How can a small protein grip a surface where greasy side chains lie beside exposed loop backbone? Nonpolar groups gain from being covered, while polar groups that lose their water need new hydrogen-bond partners. This site, on an HTH LytTR-type domain-containing protein from Pseudoalteromonas, poses both problems at once.

Target sequence: MVASFHALTFVSNTKFATFLTKRVQEHRHFESQSFIQANRLDQIDTDQYNVLFYELTNLADPMQIVHLTELAKKLKLVIIAQSGHFASFAFEVGAVDFLIVDSTAPRIDKCFDKLIHLCPIASAAERQYQQSTQTEKPSSHIVVKDVGKVRLIDIKDIIWINGAGNYVELHFTQGSTPVLHRETMKNIERQLEPEGFIRIHRSTLVRKQAICELMPTDSGDYKVRLKNDMCLNLSRRYKGCLESIISPLQ

Starting minibinder, 93 residues: MSELILFTEEELSKFSPDATKLIYRAQLLMGKMMIRAESTMTPEEIRENRPDIAAKMMEKVKEILKDVSDEDRKKILEKFEKMLEKFLKKFEQ

Modelled complex:
């Protein structure tokens, strides 16, 4: 299996932008390439894009630096600059590589090789296959630790999940009280993906099989009705999951 | 002025790598404080507390820059003060 990159690019140096864009376009590991304006860094969907090529021309707005630093924790950031003077900034931000605008094709190829080396080899489907080929099945429970007790929550009982910061609320098919679990949305998403859960909102994960209706709204969001009559919002930023919901072969 | 610019690349070239690291840390801290102010305070609250917010943010920046030479620190602090003033002007309507 090979790495699959979905790249966002902000490069204002026109000559280098053209050069980089062509090399990304020609490289087999890049599945898509999109462009972003510098003031939109706080709006990047790190579930959809996994590589960001970003040119630092000047030290910009302090809030922009915060957004770059947080993005570098969630995707592969490549900083591009006019000269090496930004190299210490690239290191401190957490960039995986640093390119000068006059970088040659071999240097860019080495950057792409570095990106490949850092990417997991297995796809989500292969990870599920690897788990299922073990002689033991994956755990069917979530272990919830609370003050003074430990609960084993059967994943089959969960219908949807609401997240906030470092905890999630587990909601059950039978209308029992939701359970608070110290976990992030991203980690619980990974754990429950093999069980047929999909992310429909930055704060919402739902069992795909529990969805009864999808109703488009004027805003571009979808209203989602579950088998237990709960209504949830599928935000337009998560519309990529619609194909998996609608496909009869799922 | 289409973009808020703290330092151009040319200006940065005149500082050591160690000073540049401290500039980054100061910029990151100020950015975090700006985001926190916007997320926890209304524009009116920011306007009413402008002197206290400015003093607190600049105090934190000065602490990070304490090991920079006196000459360079003055130049850097002037840039951060201008940037902070521009941020706070957004709330004067």
């Amino acid at each position: 299996m090979v790495a699959s990159f979905h790249a966002l690019t902000f490069v204002s140096n026109t000559k280098f932008a053209t050069f980089l864009t062509k090399r990304v376009q020609e490289h087999r590991h890049f599945e898509s390439q999109s462009f972003i304006q510098a003031n939109r860094l706080d709006q990047i969907d790190t579930d959809q894009y996994n590589v960001l090529f970003y040119e630092l021309t000047n030290l910009a707005d302090p809030m922009q630096i915060v957004h770059l630093t947080e993005l570098a924790k969630k995707l592969k950031l490549v900083i591009i600059a006019q000269s090496g003077h930004f190299a210490s900034f690239a290191f401190e931000v957490g960039a995986v590589d640093f390119l000068i605008v006059d970088s040659t094709a071999p240097r860019i190829d080495k950057c792409f090789d570095k990106l490949i080396h850092l990417c997991p080899i297995a796809s989500a489907a292969e990870r599920q296959y690897q788990q299922s080929t073990q002689t033991e099945k994956p755990s069917s429970h979530i272990v919830v630790k609370d003050v003074g007790k430990v609960r084993l929550i059967d994943i089959k009982d969960i219908i949807w999940i609401n997240g906030a910061g470092n905890y999630v609320e587990l909601h059950f098919t039978q209308g029992s009280t939701p359970v608070l679990h110290r976990e992030t949305m991203k980690n619980i998403e990974r754990q429950l993906e093999p069980e047929g859960f999909i992310r429909i909102h930055r704060s919402t994960l739902v069992r795909k099989q529990a969805i009864c209706e999808l109703m488009p709204t004027d805003s571009g969001d979808y209203k989602v009705r579950l088998k237990n009559d709960m209504c949830l919002n599928l935000s337009r930023r998560y519309k990529g999951c619609l194909e998996s919901i609608i496909s009869p072969l799922q | 002025m289409s973009e808020l610019i703290l330092f151009t690349e040319e200006e940065l070239s005149k500082f050591s790598p160690d000073a540049t690291k401290l500039i980054y840390r100061a910029q990151l801290l100020m950015g975090k404080m700006m985001i926190r102010a916007e997320s926890t305070m209304t524009p009116e609250e920011i306007r009413e507390n402008r002197p206290d917010i400015a003093a607190k943010m600049m105090e934190k920046v000065k602490e990070i820059l304490k090991d920079v030479s006196d000459e360079d620190r003055k130049k850097i602090l002037e840039k951060f003060e201008k940037m902070l003033e521009k941020f706070l002007k957004k709330f004067e309507q």

All structures and binding outcomes here are computed predictions, and none comes from an experiment.

At the start, the binder's N-terminal loop makes backbone hydrogen bonds with target L59 and D61. Its helix 1 meets the target loop containing S83, H85 and F86. Its helix 2 lies across target P62, M63, I65 and V66 and reaches a neighboring helix at F89, E92 and V93. Each mutant is built on, and compared with, the current lead, meaning the best design so far.

The mutant L4P/I5V/Y24M/E71D is a poorer predicted binder than the starting design, which remains the lead. It cannot be placed reliably on the target, so only the old contacts offer clues. Binder Y24 lies against target I65, F89 and V93 and hydrogen-bonds to T69 and the E92 backbone, using a ring and hydroxyl that methionine lacks. Proline may also disturb the backbone pairing of binder L4 with target D61. Neither effect is isolated here.

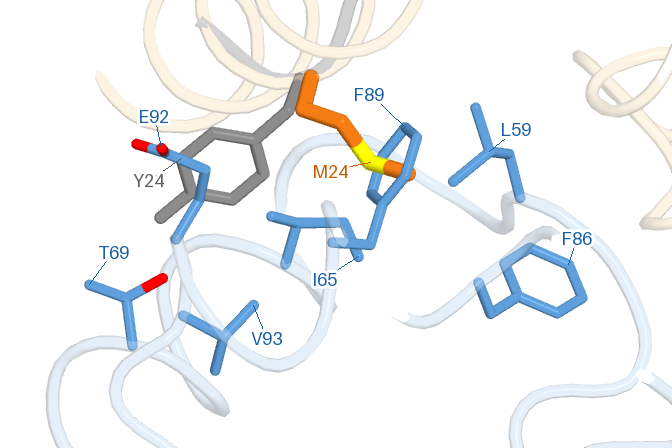
Y24M laid onto the earlier pose near target I65, T69, F89 and E92, with the old side chain gray, the new one orange and target residues blue. Here and below, any dashes link polar atoms that lie close in one sampled model; some don't hold up in repeat predictions, and the text doesn't count them.

With Q27I, predicted binding is far stronger. Binder Q27, in helix 2, touches target P62 and I65 and hydrogen-bonds to the A60 backbone. Isoleucine gives up that bond, keeps both contacts and also reaches target F89. These surroundings are largely nonpolar, so a branched hydrocarbon probably gains more from burial than the amide gains from its hydrogen bond. Q27I is carried forward.

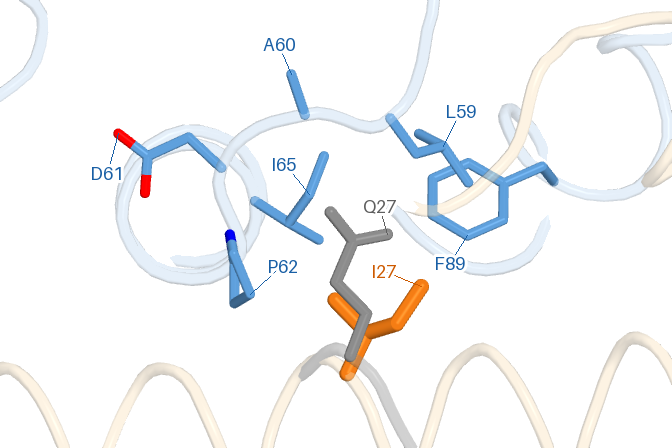
Q27I among target A60, P62, I65 and F89.

E9Y/S13H/G31L underperforms badly in silico and is dropped. Its position on the target is uncertain. In the current lead, binder E9 hydrogen-bonds to target S83, binder S13 rests on target H85, and binder G31 just grazes target P62, M63 and V66. Tyrosine may fail to reproduce the glutamate's bonds, and leucine may crowd a spot where glycine lets the helices approach closely.

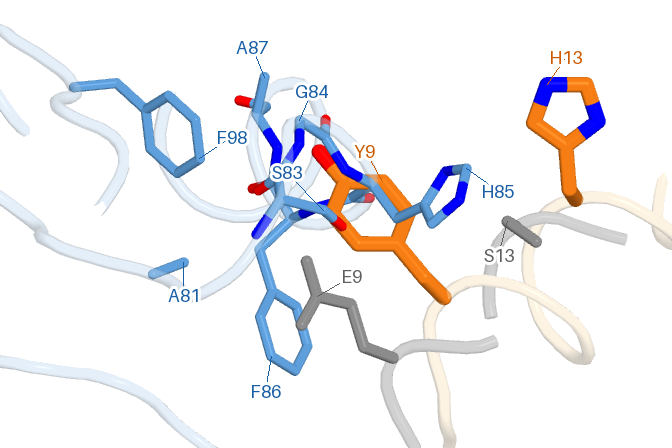
E9Y and S13H laid onto the earlier pose beside target S83, H85 and F86.

S13Q alone gives weaker predicted binding and is not kept. Like serine, this helix 1 glutamine touches target H85, and it adds a backbone hydrogen bond there. Elsewhere contacts are traded: target L59 gains binder L12 and Y24 but loses its packing with F7, and binder L12 leaves target F89. These exchanges do not clearly explain the result, but they show that an added hydrogen bond need not improve a design.

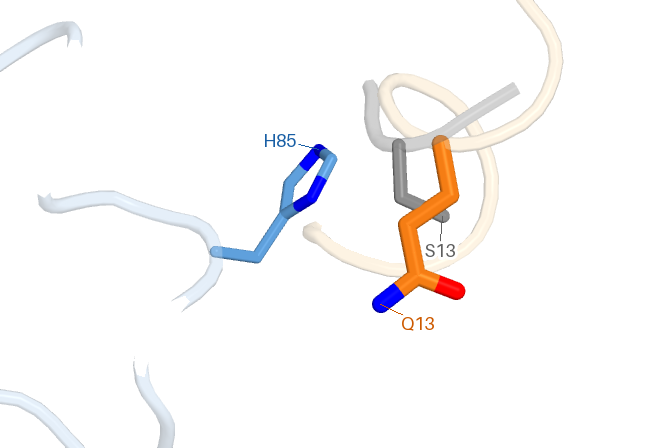
S13Q beside target H85, with the old binder laid onto the new pose.

E3R/F7L/I27K is a far poorer predicted binder, so the current lead stands. No dependable arrangement of the complex emerges. Binder E3 has no steady partner to lose, but F7 lies against target L59, and binder I27 sits among target P62, I65 and F89. Burying a lysine charge there is likely to be costly, although the other substitutions may contribute.

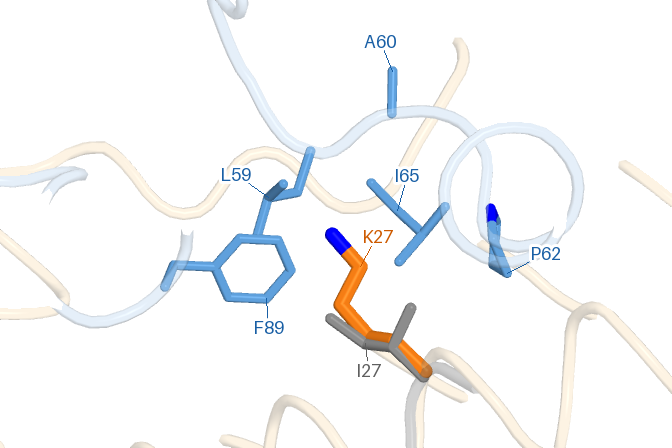
I27K laid onto the earlier pose among target L59, P62, I65 and F89.

The mutant L6E/P17L/K86Q outperforms the current lead in silico and replaces it. The binder shifts, and the backbone hydrogen bond of its loop residue 6 moves from target L59 to A60. Binder L17 brushes target S88, where proline had no steady contact, while binder position 86 has no steady partner before or after. Binder E9 gains a hydrogen bond to the target Q82 backbone, though Y24 loses touch with target I65. The benefit may come from this overall reseating, and no single substitution can claim it.

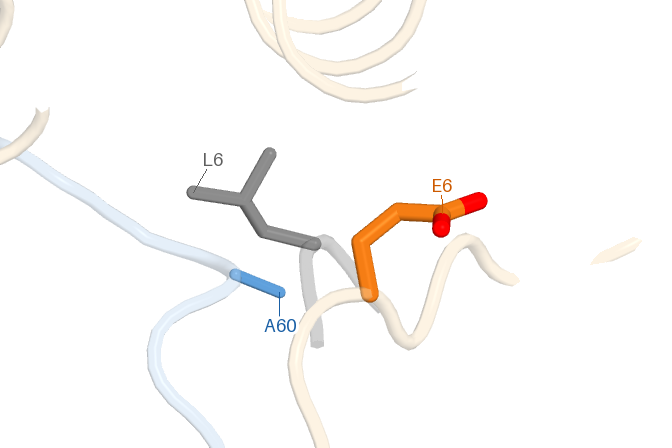
L6E beside target A60, with the old binder laid onto the new pose.

Predicted binding is about the same for T20Q/Y24F/R25D, which is not adopted. The pose shifts again. Binder Q20 reaches target F89, where threonine had no steady contact, and binder position 25 stays free. The ring at binder position 24 moves from target L59, S88 and F89 to I65, F89, E92 and V93. Y24 makes no hydrogen bond to the target in the current lead, so an aromatic ring alone may suffice, unless the substitutions offset one another.

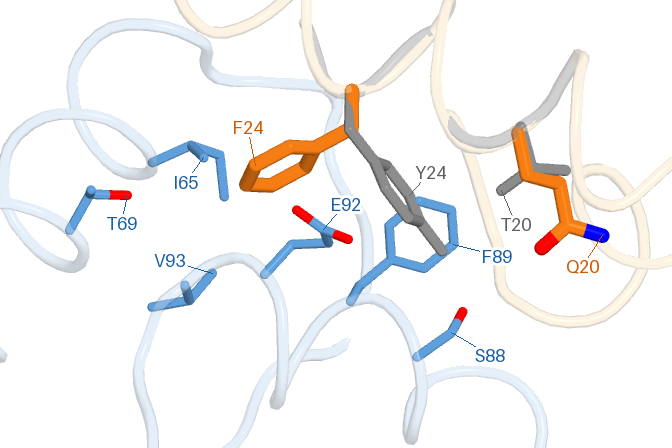
Y24F and T20Q near target I65, S88, F89 and V93, with the old binder laid onto the new pose.

L12F makes a poorer predicted binder and is set aside. Leucine and phenylalanine at this helix 1 position both contact target L59 and F86, so the larger ring finds no new partner. Meanwhile binder E6 loses its backbone hydrogen bond with target A60 and touches N58 instead. In this background, the extra bulk may unsettle the binder's loop with little in return.

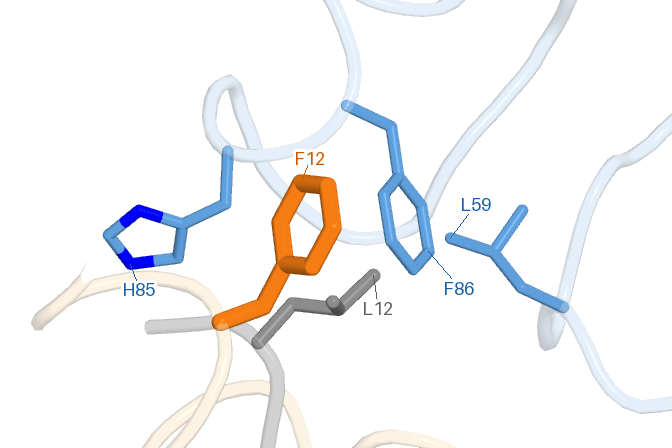
L12F against target L59, H85 and F86.

For M34V/R36H/E38A, predicted binding is far weaker, and the mutant is discarded. Its placement is too uncertain to read contacts from. In helix 2 of the current lead, M34 covers target P62 and M63, binder E38 also touches target M63, and binder R36 has no steady partner. Shortening the side chains at 34 and 38 together plausibly uncovers this nonpolar patch.

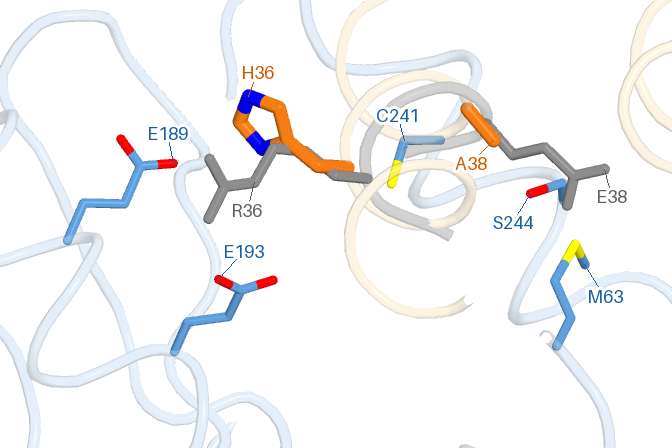
E38A and R36H laid onto the earlier pose, with target M63, E189 and E193.

S39N leaves predicted binding essentially unchanged, and the current lead keeps its serine. Neither side chain makes a steady target contact from this spot late in helix 2, which may be why one small polar residue can stand in for another. Binder Y24 loses contact with target S88 at no evident cost.

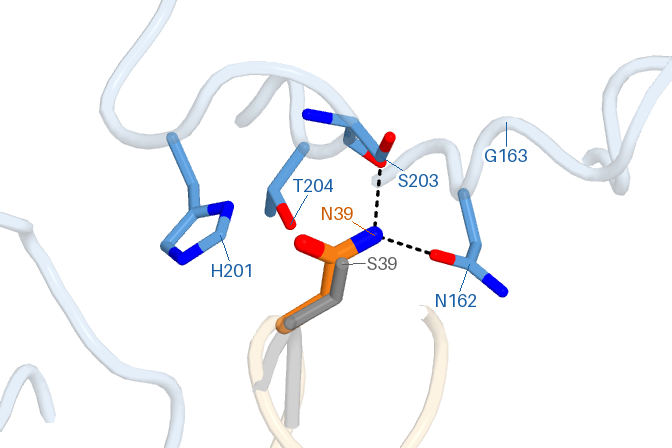
S39N near target N162, H201 and S203, with the old binder laid onto the new pose.

E9P/I35V/M41L underperforms by a wide margin in silico and is rejected. The binder shifts. Its P9 still touches target H85 and F86 but loses the glutamate's hydrogen bonds to Q82 and S83. Binder I35 spans target M63, V66 and H67, whereas the shorter valine reaches only M63. Binder position 41 has no steady contact either way. Both polar anchoring and nonpolar coverage suffer, and their shares cannot be separated.

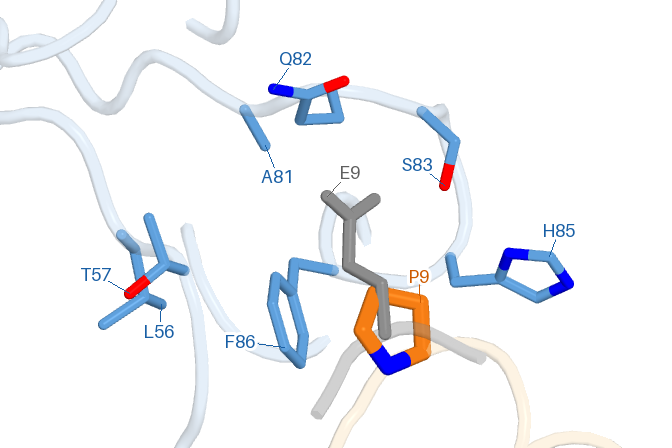
E9P facing target Q82, S83, H85 and F86.

E9K by itself is a poorer predicted binder, so glutamate stays. Lysine retains only the contact with target H85, and the hydrogen bonds to the Q82 and S83 backbone and the S83 side chain disappear. The binder moves, and its E6 and F7 lose their backbone pairing with target A60 and L59. A carboxylate accepts hydrogen bonds while an ammonium group donates them, which suggests that this target loop needs an acceptor.

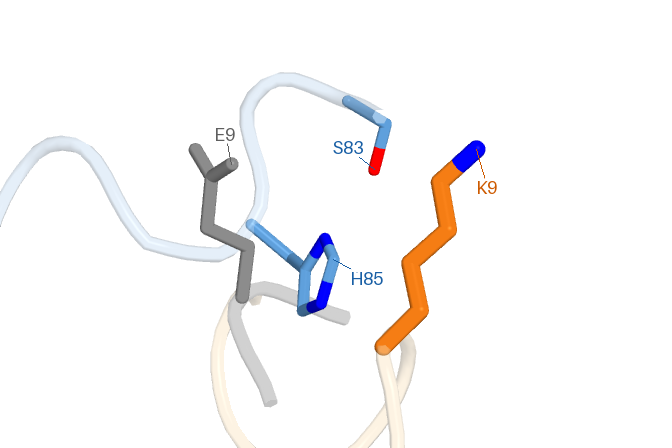
E9K beside target S83 and H85, with the old binder laid onto the new pose.

Predicted binding becomes far weaker with I35Y, and the current lead is retained. Tyrosine keeps the isoleucine's contacts with target V66 and H67 and extends to R202 and S203, but it abandons M63. The long ring seems to trade a snug nonpolar fit for more polar neighbors. Together with the shorter reach of valine, this suggests that isoleucine is close to the size this spot accommodates best.

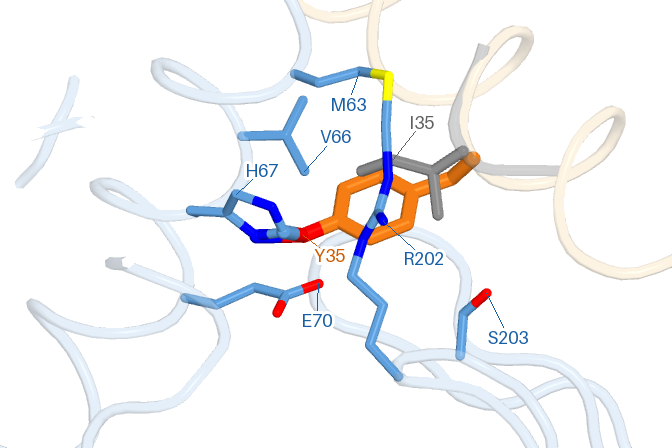
I35Y among target M63, V66, H67, R202 and S203, with the old binder laid onto the new pose.

L12F/S13G/F15Y/T20Q is a better predicted binder and becomes the current lead. Binder F12 keeps the leucine's contacts with target L59 and F86 and now adds F89. Binder G13 only skims target H85, on which serine rested, and binder Q20 gains a hydrogen bond to target S88. Binder position 15 still has no steady partner, while Y24 recovers its hydrogen bond to target T69.

Recall that L12F alone underperforms in silico and that T20Q appears in a neutral mutant. Removing the side chain at 13 may give the neighboring ring room to settle, but no mutant tests this alone. The effect of a substitution can depend on its company.

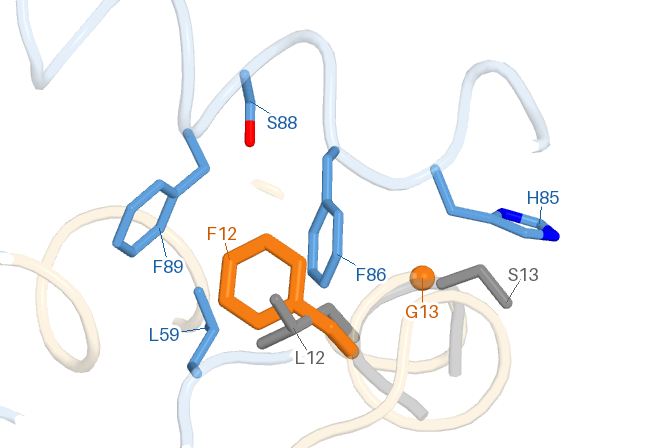
L12F and S13G near target L59, H85, F86 and F89, with the old binder laid onto the new pose.

M30K underperforms in silico and is not carried forward. Binder M30, in helix 2, lies against the ring of target P62, which lysine hardly reaches. Both side chains are long and flexible, but lysine's charged tip favors water and probably draws it away from the proline.

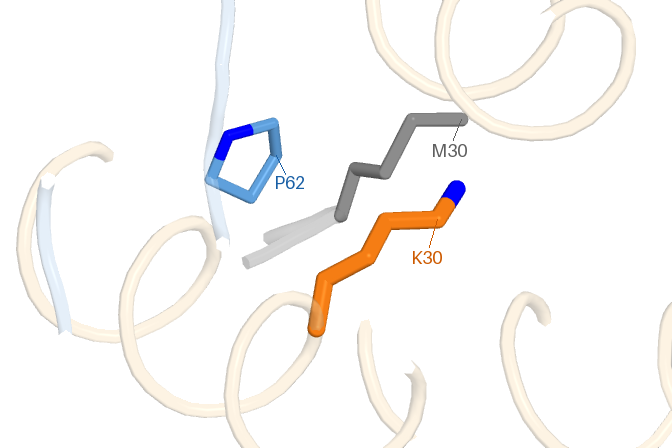
M30K next to target P62.

With E9P/Y24M/E44K, predicted binding is weaker, and the current lead holds. Binder P9 touches only target F86, again forfeiting the hydrogen bonds to Q82 and S83. Binder M24 stays against target F89, E92 and V93 but loses I65 and the tyrosine's hydrogen bonds. E44K, in helix 3, removes a negative charge close to target D218 without forming a steady contact. Any relief from that repulsion appears to be outweighed by the losses.

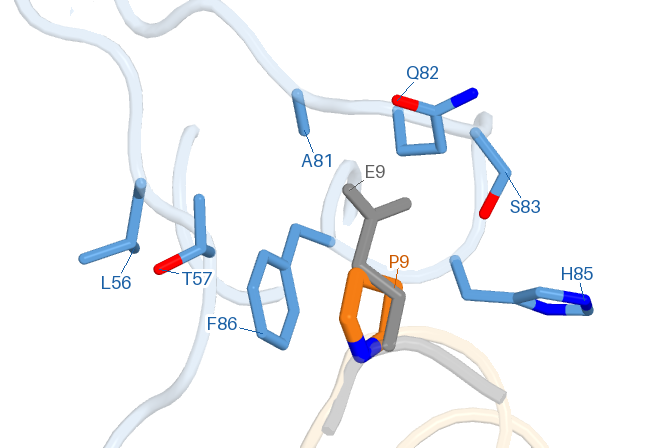
E9P alongside target Q82, S83, H85 and F86.

The best design overall carries L6E/L12F/S13G/F15Y/P17L/T20Q/Q27I/K86Q. It is a far better predicted binder than the starting design, and its interface is modelled with confidence.

Final sequence: MSELIEFTEEEFGKYSLDAQKLIYRAILLMGKMMIRAESTMTPEEIRENRPDIAAKMMEKVKEILKDVSDEDRKKILEKFEKMLEQFLKKFEQ

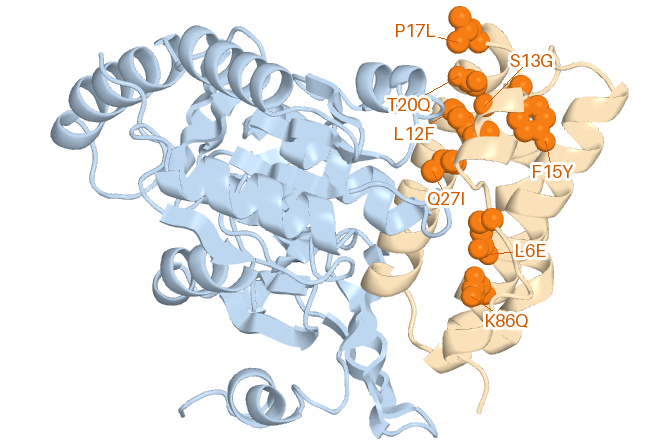
The whole final complex, with the target pale blue, the binder pale orange and side chains that differ from the start as orange spheres.

The predictions favor, above all, a well-fitted nonpolar face on binder helix 2, covering target P62, M63, I65, V66 and F89. Single substitutions support isoleucine at binder positions 27 and 35 and methionine at 30. Combined mutants suggest, less firmly, keeping binder G31 small, M34 and E38 long, and position 24 aromatic, where tyrosine can also hydrogen-bond to target T69 and E92.

Beside that face, they favor a hydrogen-bond acceptor such as glutamate at binder position 9, facing target Q82 and S83, and an N-terminal loop that stays close to target L59 and A60. Phenylalanine at binder position 12 can bridge target L59, F86 and F89, but it is favored only as tested with G13, Y15 and Q20.

The changes to avoid, by these predictions, are polar or charged residues in the nonpolar patch, a bulky ring at binder position 35, and the loss of the carboxylate at position 9. A hydrogen bond is worth keeping where the target offers a polar loop, and can be worth trading for nonpolar contact where the surroundings are greasy.